Side-chain replacements in a nanobody against the RutC family protein BU371

Target sequence: MNHIIETKDAPKPIGPYSQALKIDNFIILSGQIPIDVISNQIPENIAEQTYLVLKNIKLILVHAKFQVHNIIKTTVFTTDLKKINIINEIYKKFFIDNKSNFPARSCVEVQKLPKNVKIEIEAMAFKK

Starting nanobody (VHH) sequence: QVQLVESGGGLVQAGGSLRLSCAASGFTISDGRNAWYRQAPGKEREWVAAIYLGDRFIKYADSVKGRFTISRDNAKNTVYLQMNSLKPEDTAVYYCYVLKDRGYWGQGTQVTVSA

The predicted pose of the binder on its target:
């Protein structure tokens, strides 16, 4: 059975999707964009955006009783792949601070993302 | 146990200043996103200010821009709200909020601004 996961601590869906779906020991998160649920604002620079996206992912995971180290796959969508070193520094720190190995990852440049954000990250996690 | 305790509220005349404090115990505030909210009688709770990402992300609601300043002292595990040029419409219960693994709320402190 699919369980819809939704927490008020992460941005509400802005379209016809769920924040995440849980199936047994798997959870699949919709791509997260850097909306700050506190202020409802999107920061300008890509470093702050990357930080918020990863924090939104963690909030959804923890709500569903997963942990960051359960993440097995991420896909990074960015409008500016030239900034990959900045993205990687924040991404690396996120997993290290949460005592996690790095998941499998795809990273691609796209022309446009919702709300004209510079980064969106989707994640999949598994636990026994 | 996680606790957030606000202090510094009170009665003040219009044009005056107050400094609110929010002391955290049971977790480290620098790991989270810190905010102040307020709720006036008969109104919905509204966001006032936020600070996180090593103090690089600081934002204010339009109604308080230029008058209120949010800050934090990580060594004291405390978040502050400096409120200057207070107006009667700033009268509310002010709540400290921290978003880490989930949202945590303080109990609130009353601010009353008299004409």
């Amino acid at each position: 059975m699919n369980h819809i996961i939704e927490t008020k601590d992460a941005p509400k869906p802005i379209g016809p999707y769920s924040q995440a779906l849980k199936i047994d020991n798997f959870i699949i998160l919709s791509g997260q964009i850097p909306i700050d649920v506190i202020s409802n604002q999107i920061p300008e620079n890509i470093a702050e955006q990357t930080y918020l996206v990863l924090k939104n992912i963690k909030l959804i995971l923890v709500h569903a009783k997963f942990q960051v180290h359960n993440i097995i796959k991420t896909t990074v969508f960015t409008t500016d792949l030239k900034k990959i070193n900045i993205i990687n520094e924040i991404y690396k720190k996120f997993f290290i601070d949460n005592k996690s190995n790095f998941p499998a990852r795809s990273c691609v440049e796209v022309q446009k993302l919702p709300k004209n954000v510079k980064i969106e990250i989707e994640a999949m996690a598994f636990k026994k | 146990q996680v606790q957030l305790v606000e202090s510094g509220g009170g009665l003040v005349q219009a044009g005056g200043s107050l400094r609110l404090s929010c002391a955290a115990s049971g977790f480290t505030i620098s790991d989270g996103r810190n905010a102040w909210y307020r709720q006036a009688p008969g109104k919905e709770r509204e966001w006032v200010a936020a600070i996180y990402l090593g103090d690089r992300f600081i934002k204010y609601a339009d109604s308080v821009k230029g008058r209120f300043t949010i800050s934090r002292d990580n060594a004291k595990n405390t978040v502050y709200l400096q409120m200057n040029s207070l107006k009667p419409e700033d009268t509310a219960v002010y709540y400290c909020y921290v978003l880490k693994d989930r949202g945590y709320w303080g109990q609130g402190t009353q601010v009353t601004v008299s004409a």

The target, from Gammaproteobacteria, may be one domain of the full protein. The site comprises a loop bearing Asp36, Ile38 and Ser39, a helix bearing Glu48, Tyr51, Leu52, Lys55 and Leu59, and neighbouring surface. Numbering is sequential along each chain, not by an antibody scheme. All structures are computer models, and their effects on binding are predicted, not measured. Each candidate is made from, and compared with, the best design so far, called the working design.

1. The first candidate combines Leu53 to Lys in CDR2 with Tyr97 to Leu and Arg102 to Trp in CDR3. Leu53 rests on the target's Glu48 and Tyr51, Tyr97 lies against its Ile38, and Arg102 grazes its Asp9 and Leu59. The combination is predicted to impair binding severely and is set aside. No reliable binding arrangement emerges, and the loss cannot be assigned to any one replacement.

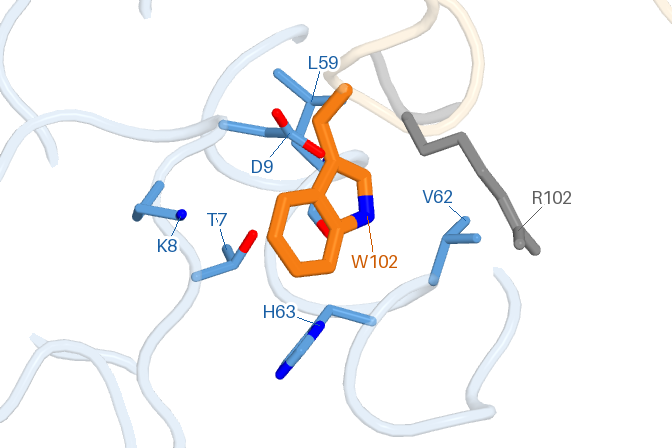
Arg102 to Trp, overlaid on the earlier pose near target Asp9 and Leu59, with the old side chain gray, the new one orange and target residues blue. Throughout, dashed lines are the polar contacts of just the one model drawn; some don't hold up in repeat predictions, and the text doesn't count them.

2. Arg56 to Thr shortens a CDR2 residue that only brushes the target's Ala47 and Glu48. Predicted binding is essentially unchanged, so the starting design stays. Threonine still grazes Glu48, while the binder's Ala35 loses its packing on target Ile38. Arginine apparently contributes little in this setting.

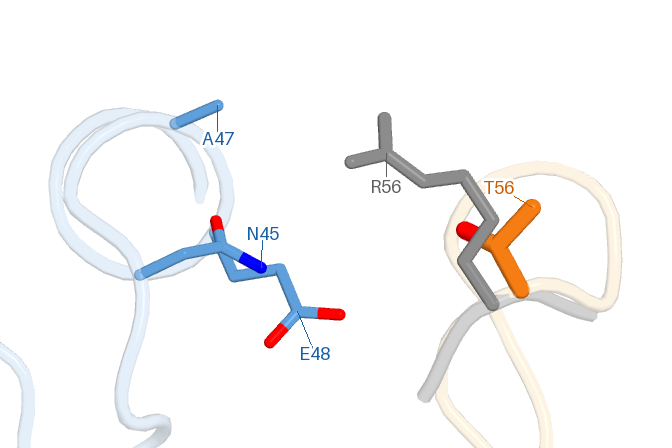
Arg56 to Thr, with target Asn45, Ala47 and Glu48.

3. Arg56 to Lys keeps the positive charge at the same lightly engaged position. This candidate comes out ahead in the prediction and becomes the working design. Lysine itself barely reaches the target's Ile90, but the binder's Tyr37 and Tyr52 gain packing on target Ile38, and its Arg33 leaves target Ile38 and Leu52 for Lys55. The benefit may come from this resettling of the interface.

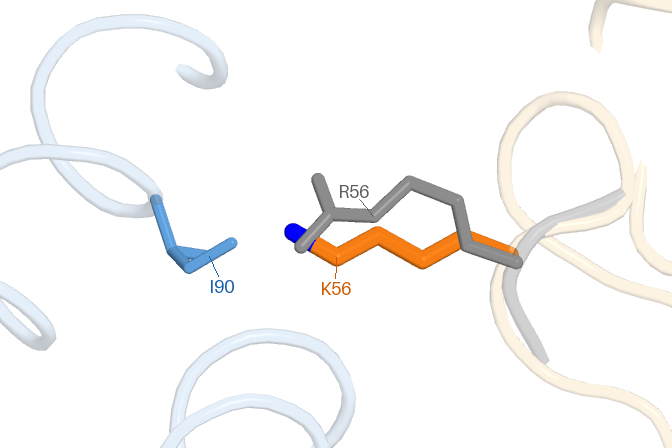
Arg56 to Lys near target Ile90, with the old binder overlaid on the new pose.

4. Arg33 to Asp reverses a charge in CDR1, where arginine forms a salt bridge with the target's Asp36 and lies against its Tyr51 and Lys55. The replacement is predicted to improve binding and is carried forward. Aspartate hydrogen-bonds to Tyr51 and forms a salt bridge with Lys55, probably a better partner for that lysine than another positive residue. The backbone of binder Gly103 also gains a hydrogen bond to target Asp9, although two packing contacts with Ile38 are lost.

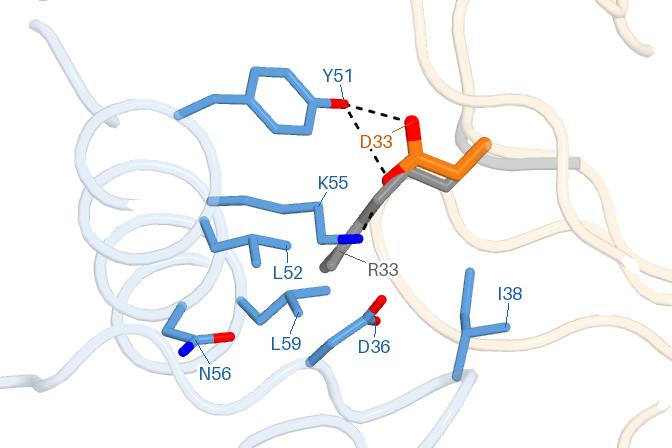
Arg33 to Asp, with target Asp36, Tyr51 and Lys55 among the surrounding residues.

5. Leu53 to Phe enlarges a hydrophobic residue that now packs only on the target's Tyr51. The candidate is predicted to bind more weakly, and leucine stays. The ring keeps the Tyr51 contact and also reaches target Ile90 and Lys93, so the contacts do not explain the decline.

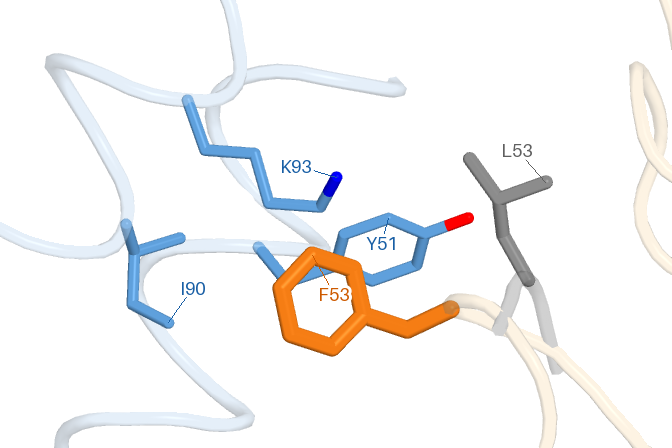
Leu53 to Phe, with target Tyr51, Ile90 and Lys93.

6. Leu53 to Ile, Arg102 to Trp and Gly103 to Tyr are made together. Leu53 lies on the target's Tyr51, Arg102 skims its Asp9 and Leu59, and the Gly103 backbone bonds to Asp9. The candidate falls far behind in the prediction and is dropped. The model finds no dependable placement for it. Two adjacent aromatic rings may crowd CDR3, but the three effects cannot be separated.

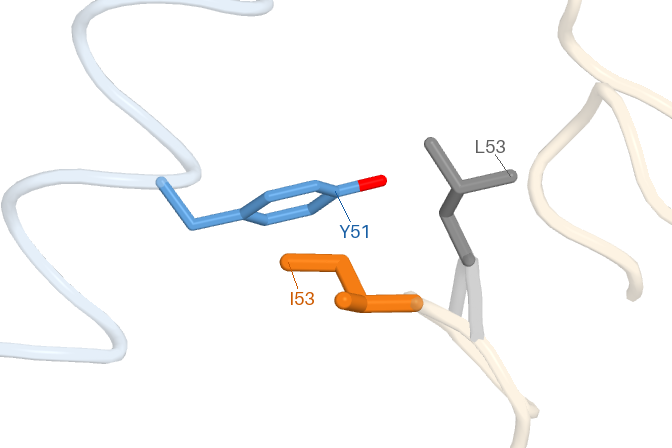
Leu53 to Ile, overlaid on the earlier pose beside target Tyr51.

7. Asp33 to Tyr exchanges the acid that engages the target's Tyr51 and Lys55 for a neutral aromatic residue. Much weaker binding is predicted, and Asp33 is retained. No convincing complex is obtained. Tyrosine cannot form the salt bridge, and its rigid ring may fit poorly where the flexible arginine was accommodated.

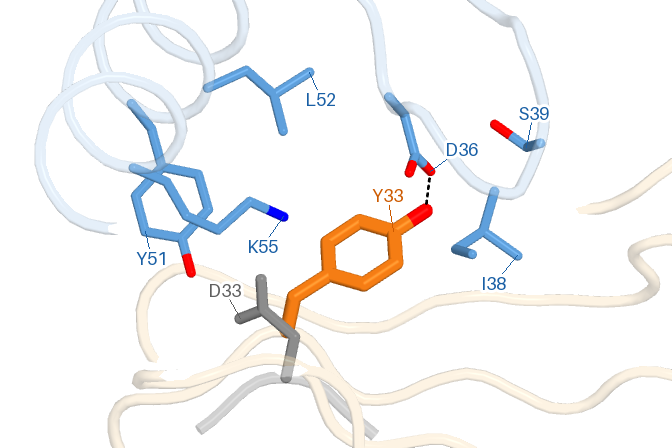
Asp33 to Tyr, with target Asp36, Ile38, Tyr51 and Lys55.

8. Lys100 to Trp alters a CDR3 residue in marginal contact with the target's Leu59. The prediction shows no clear difference, and the working design stands. Tryptophan only grazes target Lys55 and Leu59, and the packing gained elsewhere, on Ile38 and Lys93, brings no evident benefit. This position seems too peripheral for a large ring to matter.

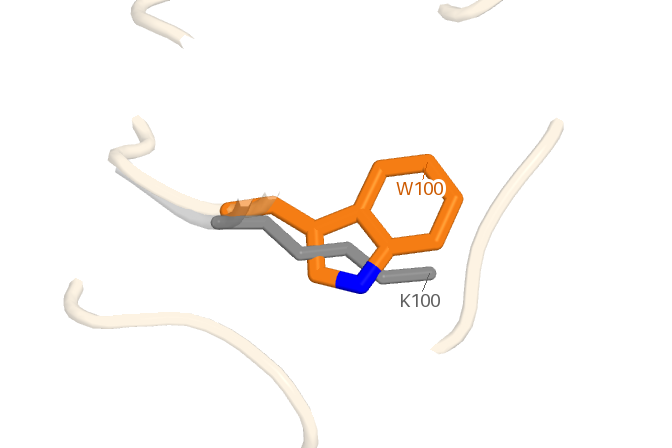
Lys100 to Trp, with no target residue near enough to be drawn.

9. Gly103 to His adds a side chain where the binder's backbone hydrogen-bonds to the target's Asp9. Binding is predicted to be greatly impaired, so glycine remains. Histidine both bonds to Asp9 and packs against it, which leaves the loss unexplained by contacts. CDR3 may need a backbone shape that glycine adopts more easily.

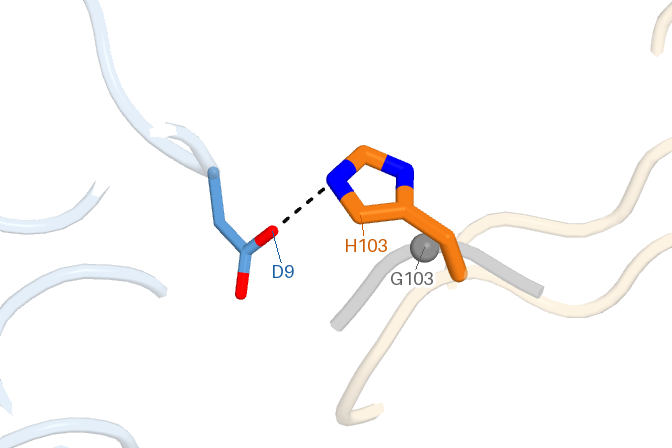
Gly103 to His, with target Asp9.

10. Asp33 to Trp puts the largest aromatic side chain in place of the partner of target Tyr51 and Lys55. This candidate comes out far behind in the prediction and is discarded. As with tyrosine, no settled binding mode is found, plausibly because the charge pair is lost and inflexible bulk is added.

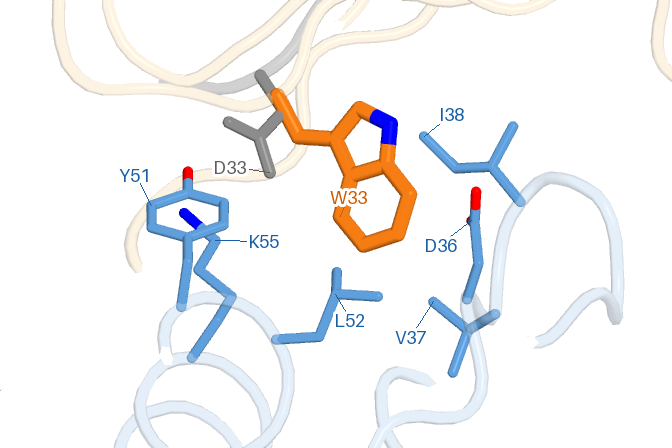
Asp33 to Trp, with target Asp36, Ile38, Tyr51 and Lys55.

11. Ala35 to Val adds two methyl groups to a CDR1 residue just within reach of the target's Ile38. The nanobody is predicted to bind far more weakly and keeps its alanine. Valine does pack on Ile38, but the pose shifts, breaking the hydrogen bonds from binder Tyr37 to the Ile38 backbone and from binder Tyr52 to target Asp36. The extra bulk appears to push the target loop out of register.

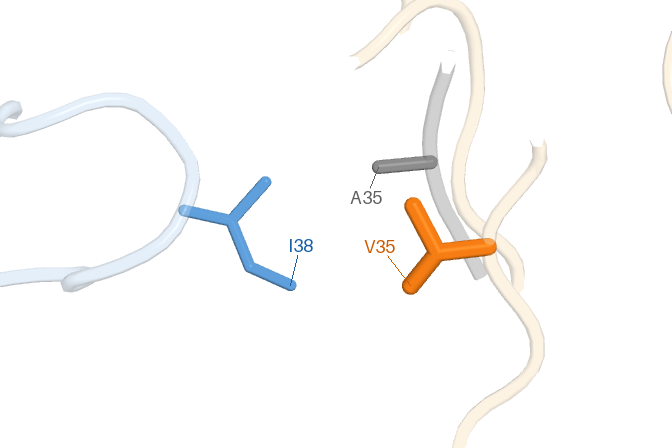
Ala35 to Val, with target Ile38.

12. Lys59 to His changes a CDR2 residue that, in the working design, forms a salt bridge with the target's Glu48. The replacement is predicted to impair binding and is not adopted. Histidine hydrogen-bonds to Glu48 and packs against it, and the binder's Tyr52 and Tyr97 regain contact with target Ile38. These gains probably cannot make up for the charge pair, as histidine is mostly neutral.

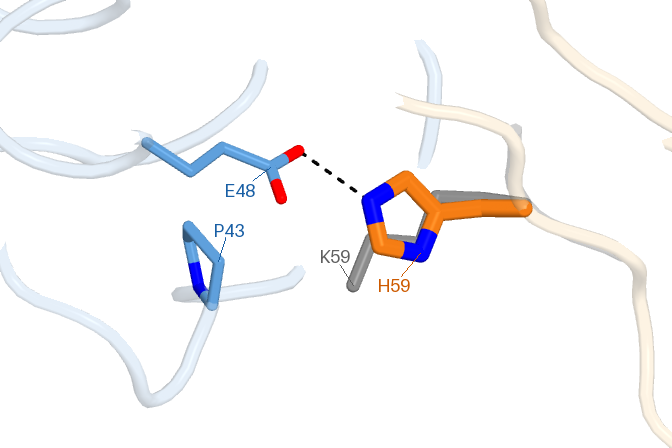
Lys59 to His, with target Pro43 and Glu48.

13. Ala35 to His introduces a polar ring at the position that lightly touches the target's Ile38. The prediction puts this candidate far behind, and Ala35 stays. The complex cannot be modelled with confidence. Together with the valine result, this suggests there is little room beside Ile38.

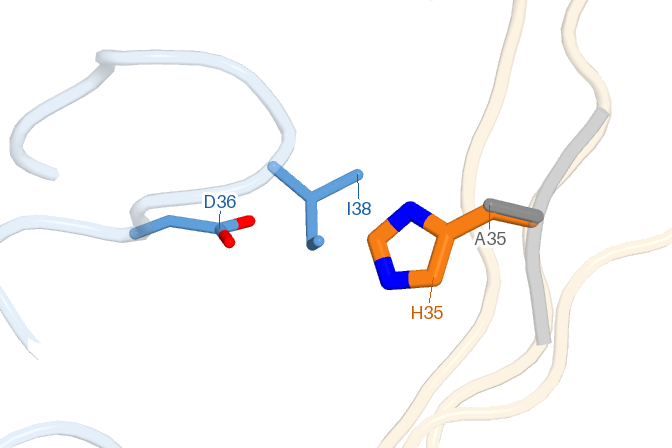
Ala35 to His, with target Asp36 and Ile38.

14. Leu53 to Phe, Asp55 to Gly and Lys56 to Arg are combined in CDR2. Leu53 packs on the target's Tyr51, while the other two have no lasting target contact. The candidate is predicted to bind more tightly and becomes the working design. Phe53 now lies against target Tyr51, Ile90, Lys93 and Phe94, and Arg56 forms a salt bridge with target Glu89. Gly55 makes no steady contact. Since neither Phe53 nor Arg56 was favored earlier, glycine may let the loop position both, although this candidate isolates none of the three.

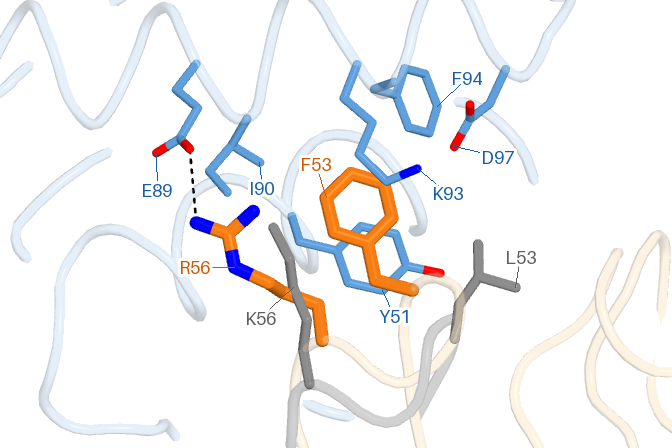
Leu53 to Phe and Lys56 to Arg, with target Tyr51, Glu89, Ile90, Lys93 and Phe94.

15. Phe57 to Asp replaces a CDR2 ring that covers the target's Ala47, Glu48 and Tyr51. A large loss of binding is predicted, and Phe57 is kept. Aspartate sits near the like-charged Glu48, and the binder's Asp33 loses its hydrogen bond and packing with Tyr51. Repulsion and the loss of hydrophobic cover probably act together.

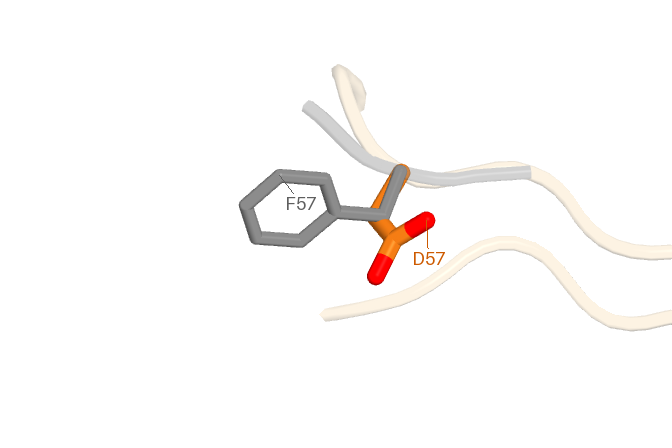
Phe57 to Asp, with the old binder overlaid on the new pose and no target residue near enough to be drawn.

16. Phe53 to Ile substitutes a smaller, branched side chain for the ring touching target Tyr51, Ile90, Lys93 and Phe94. The candidate comes out behind in the prediction, so phenylalanine stays. Isoleucine reaches only Tyr51, suggesting that in this version of the loop the ring is valuable for spanning the wider patch.

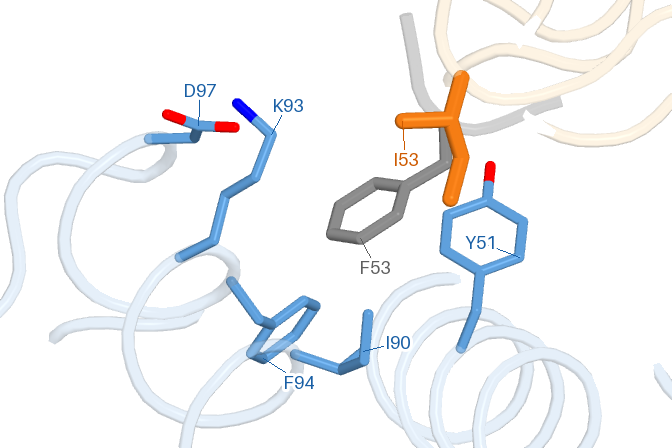
Phe53 to Ile, with target Tyr51, Ile90, Lys93 and Phe94.

17. Arg56 to Asn puts a short, neutral residue in place of the salt-bridge partner of target Glu89. Weaker binding is predicted, and arginine is retained. Asparagine finds no stable contact, and the binder's Phe53 loses its packing on target Ile90, Lys93 and Phe94. The salt bridge may therefore also hold the ring against that surface.

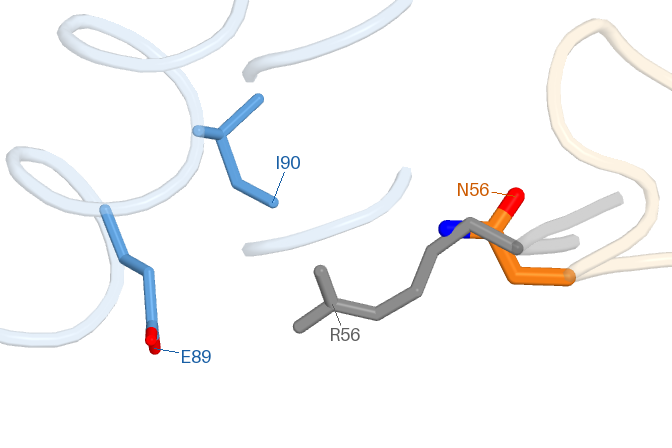
Arg56 to Asn, with target Glu89 and Ile90.

The best design overall is candidate 14, which has a confidently modelled interface and is predicted to bind far more tightly than the starting nanobody. Its net replacements are Arg33 to Asp, Leu53 to Phe and Asp55 to Gly, with position 56 back at arginine.

Final sequence: QVQLVESGGGLVQAGGSLRLSCAASGFTISDGDNAWYRQAPGKEREWVAAIYFGGRFIKYADSVKGRFTISRDNAKNTVYLQMNSLKPEDTAVYYCYVLKDRGYWGQGTQVTVSA

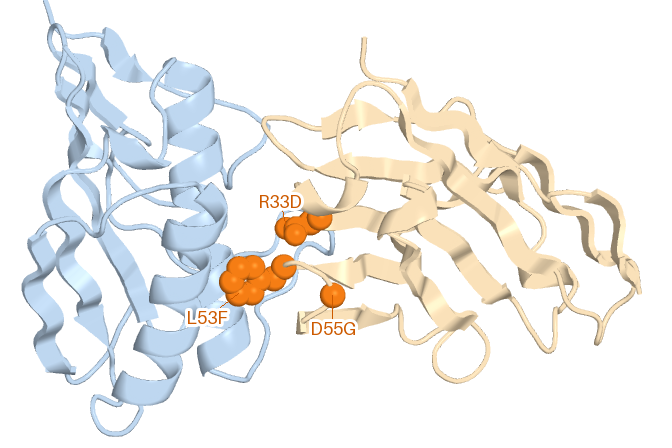
The final complex, with the target pale blue, the binder pale orange and side chains that differ from the start as orange spheres.

The predictions favor a binder that surrounds the target's Tyr51 and complements the charges nearby. They favor aspartate at binder position 33 for target Tyr51 and Lys55, lysine at 59 for Glu48, and phenylalanine at 57 over Ala47, Glu48 and Tyr51. Phenylalanine at 53 and arginine at 56 extend the interface to target Glu89, Ile90, Lys93 and Phe94, but are favored only as a set with Gly55. The binder's Tyr37, Trp47 and Leu99 enclose target Ile38, and its Tyr52 bonds to Asp36. These four were never varied, so their importance is inferred from contacts alone.

The predictions argue against aromatic rings at binder position 33, enlarging Ala35 or Gly103, an acid at 57, and giving up the positive charges at 56 and 59 once they are paired. Added contacts alone are a poor guide, since matched charges and a close, undisturbed fit around the target's Ile38 appear to matter more.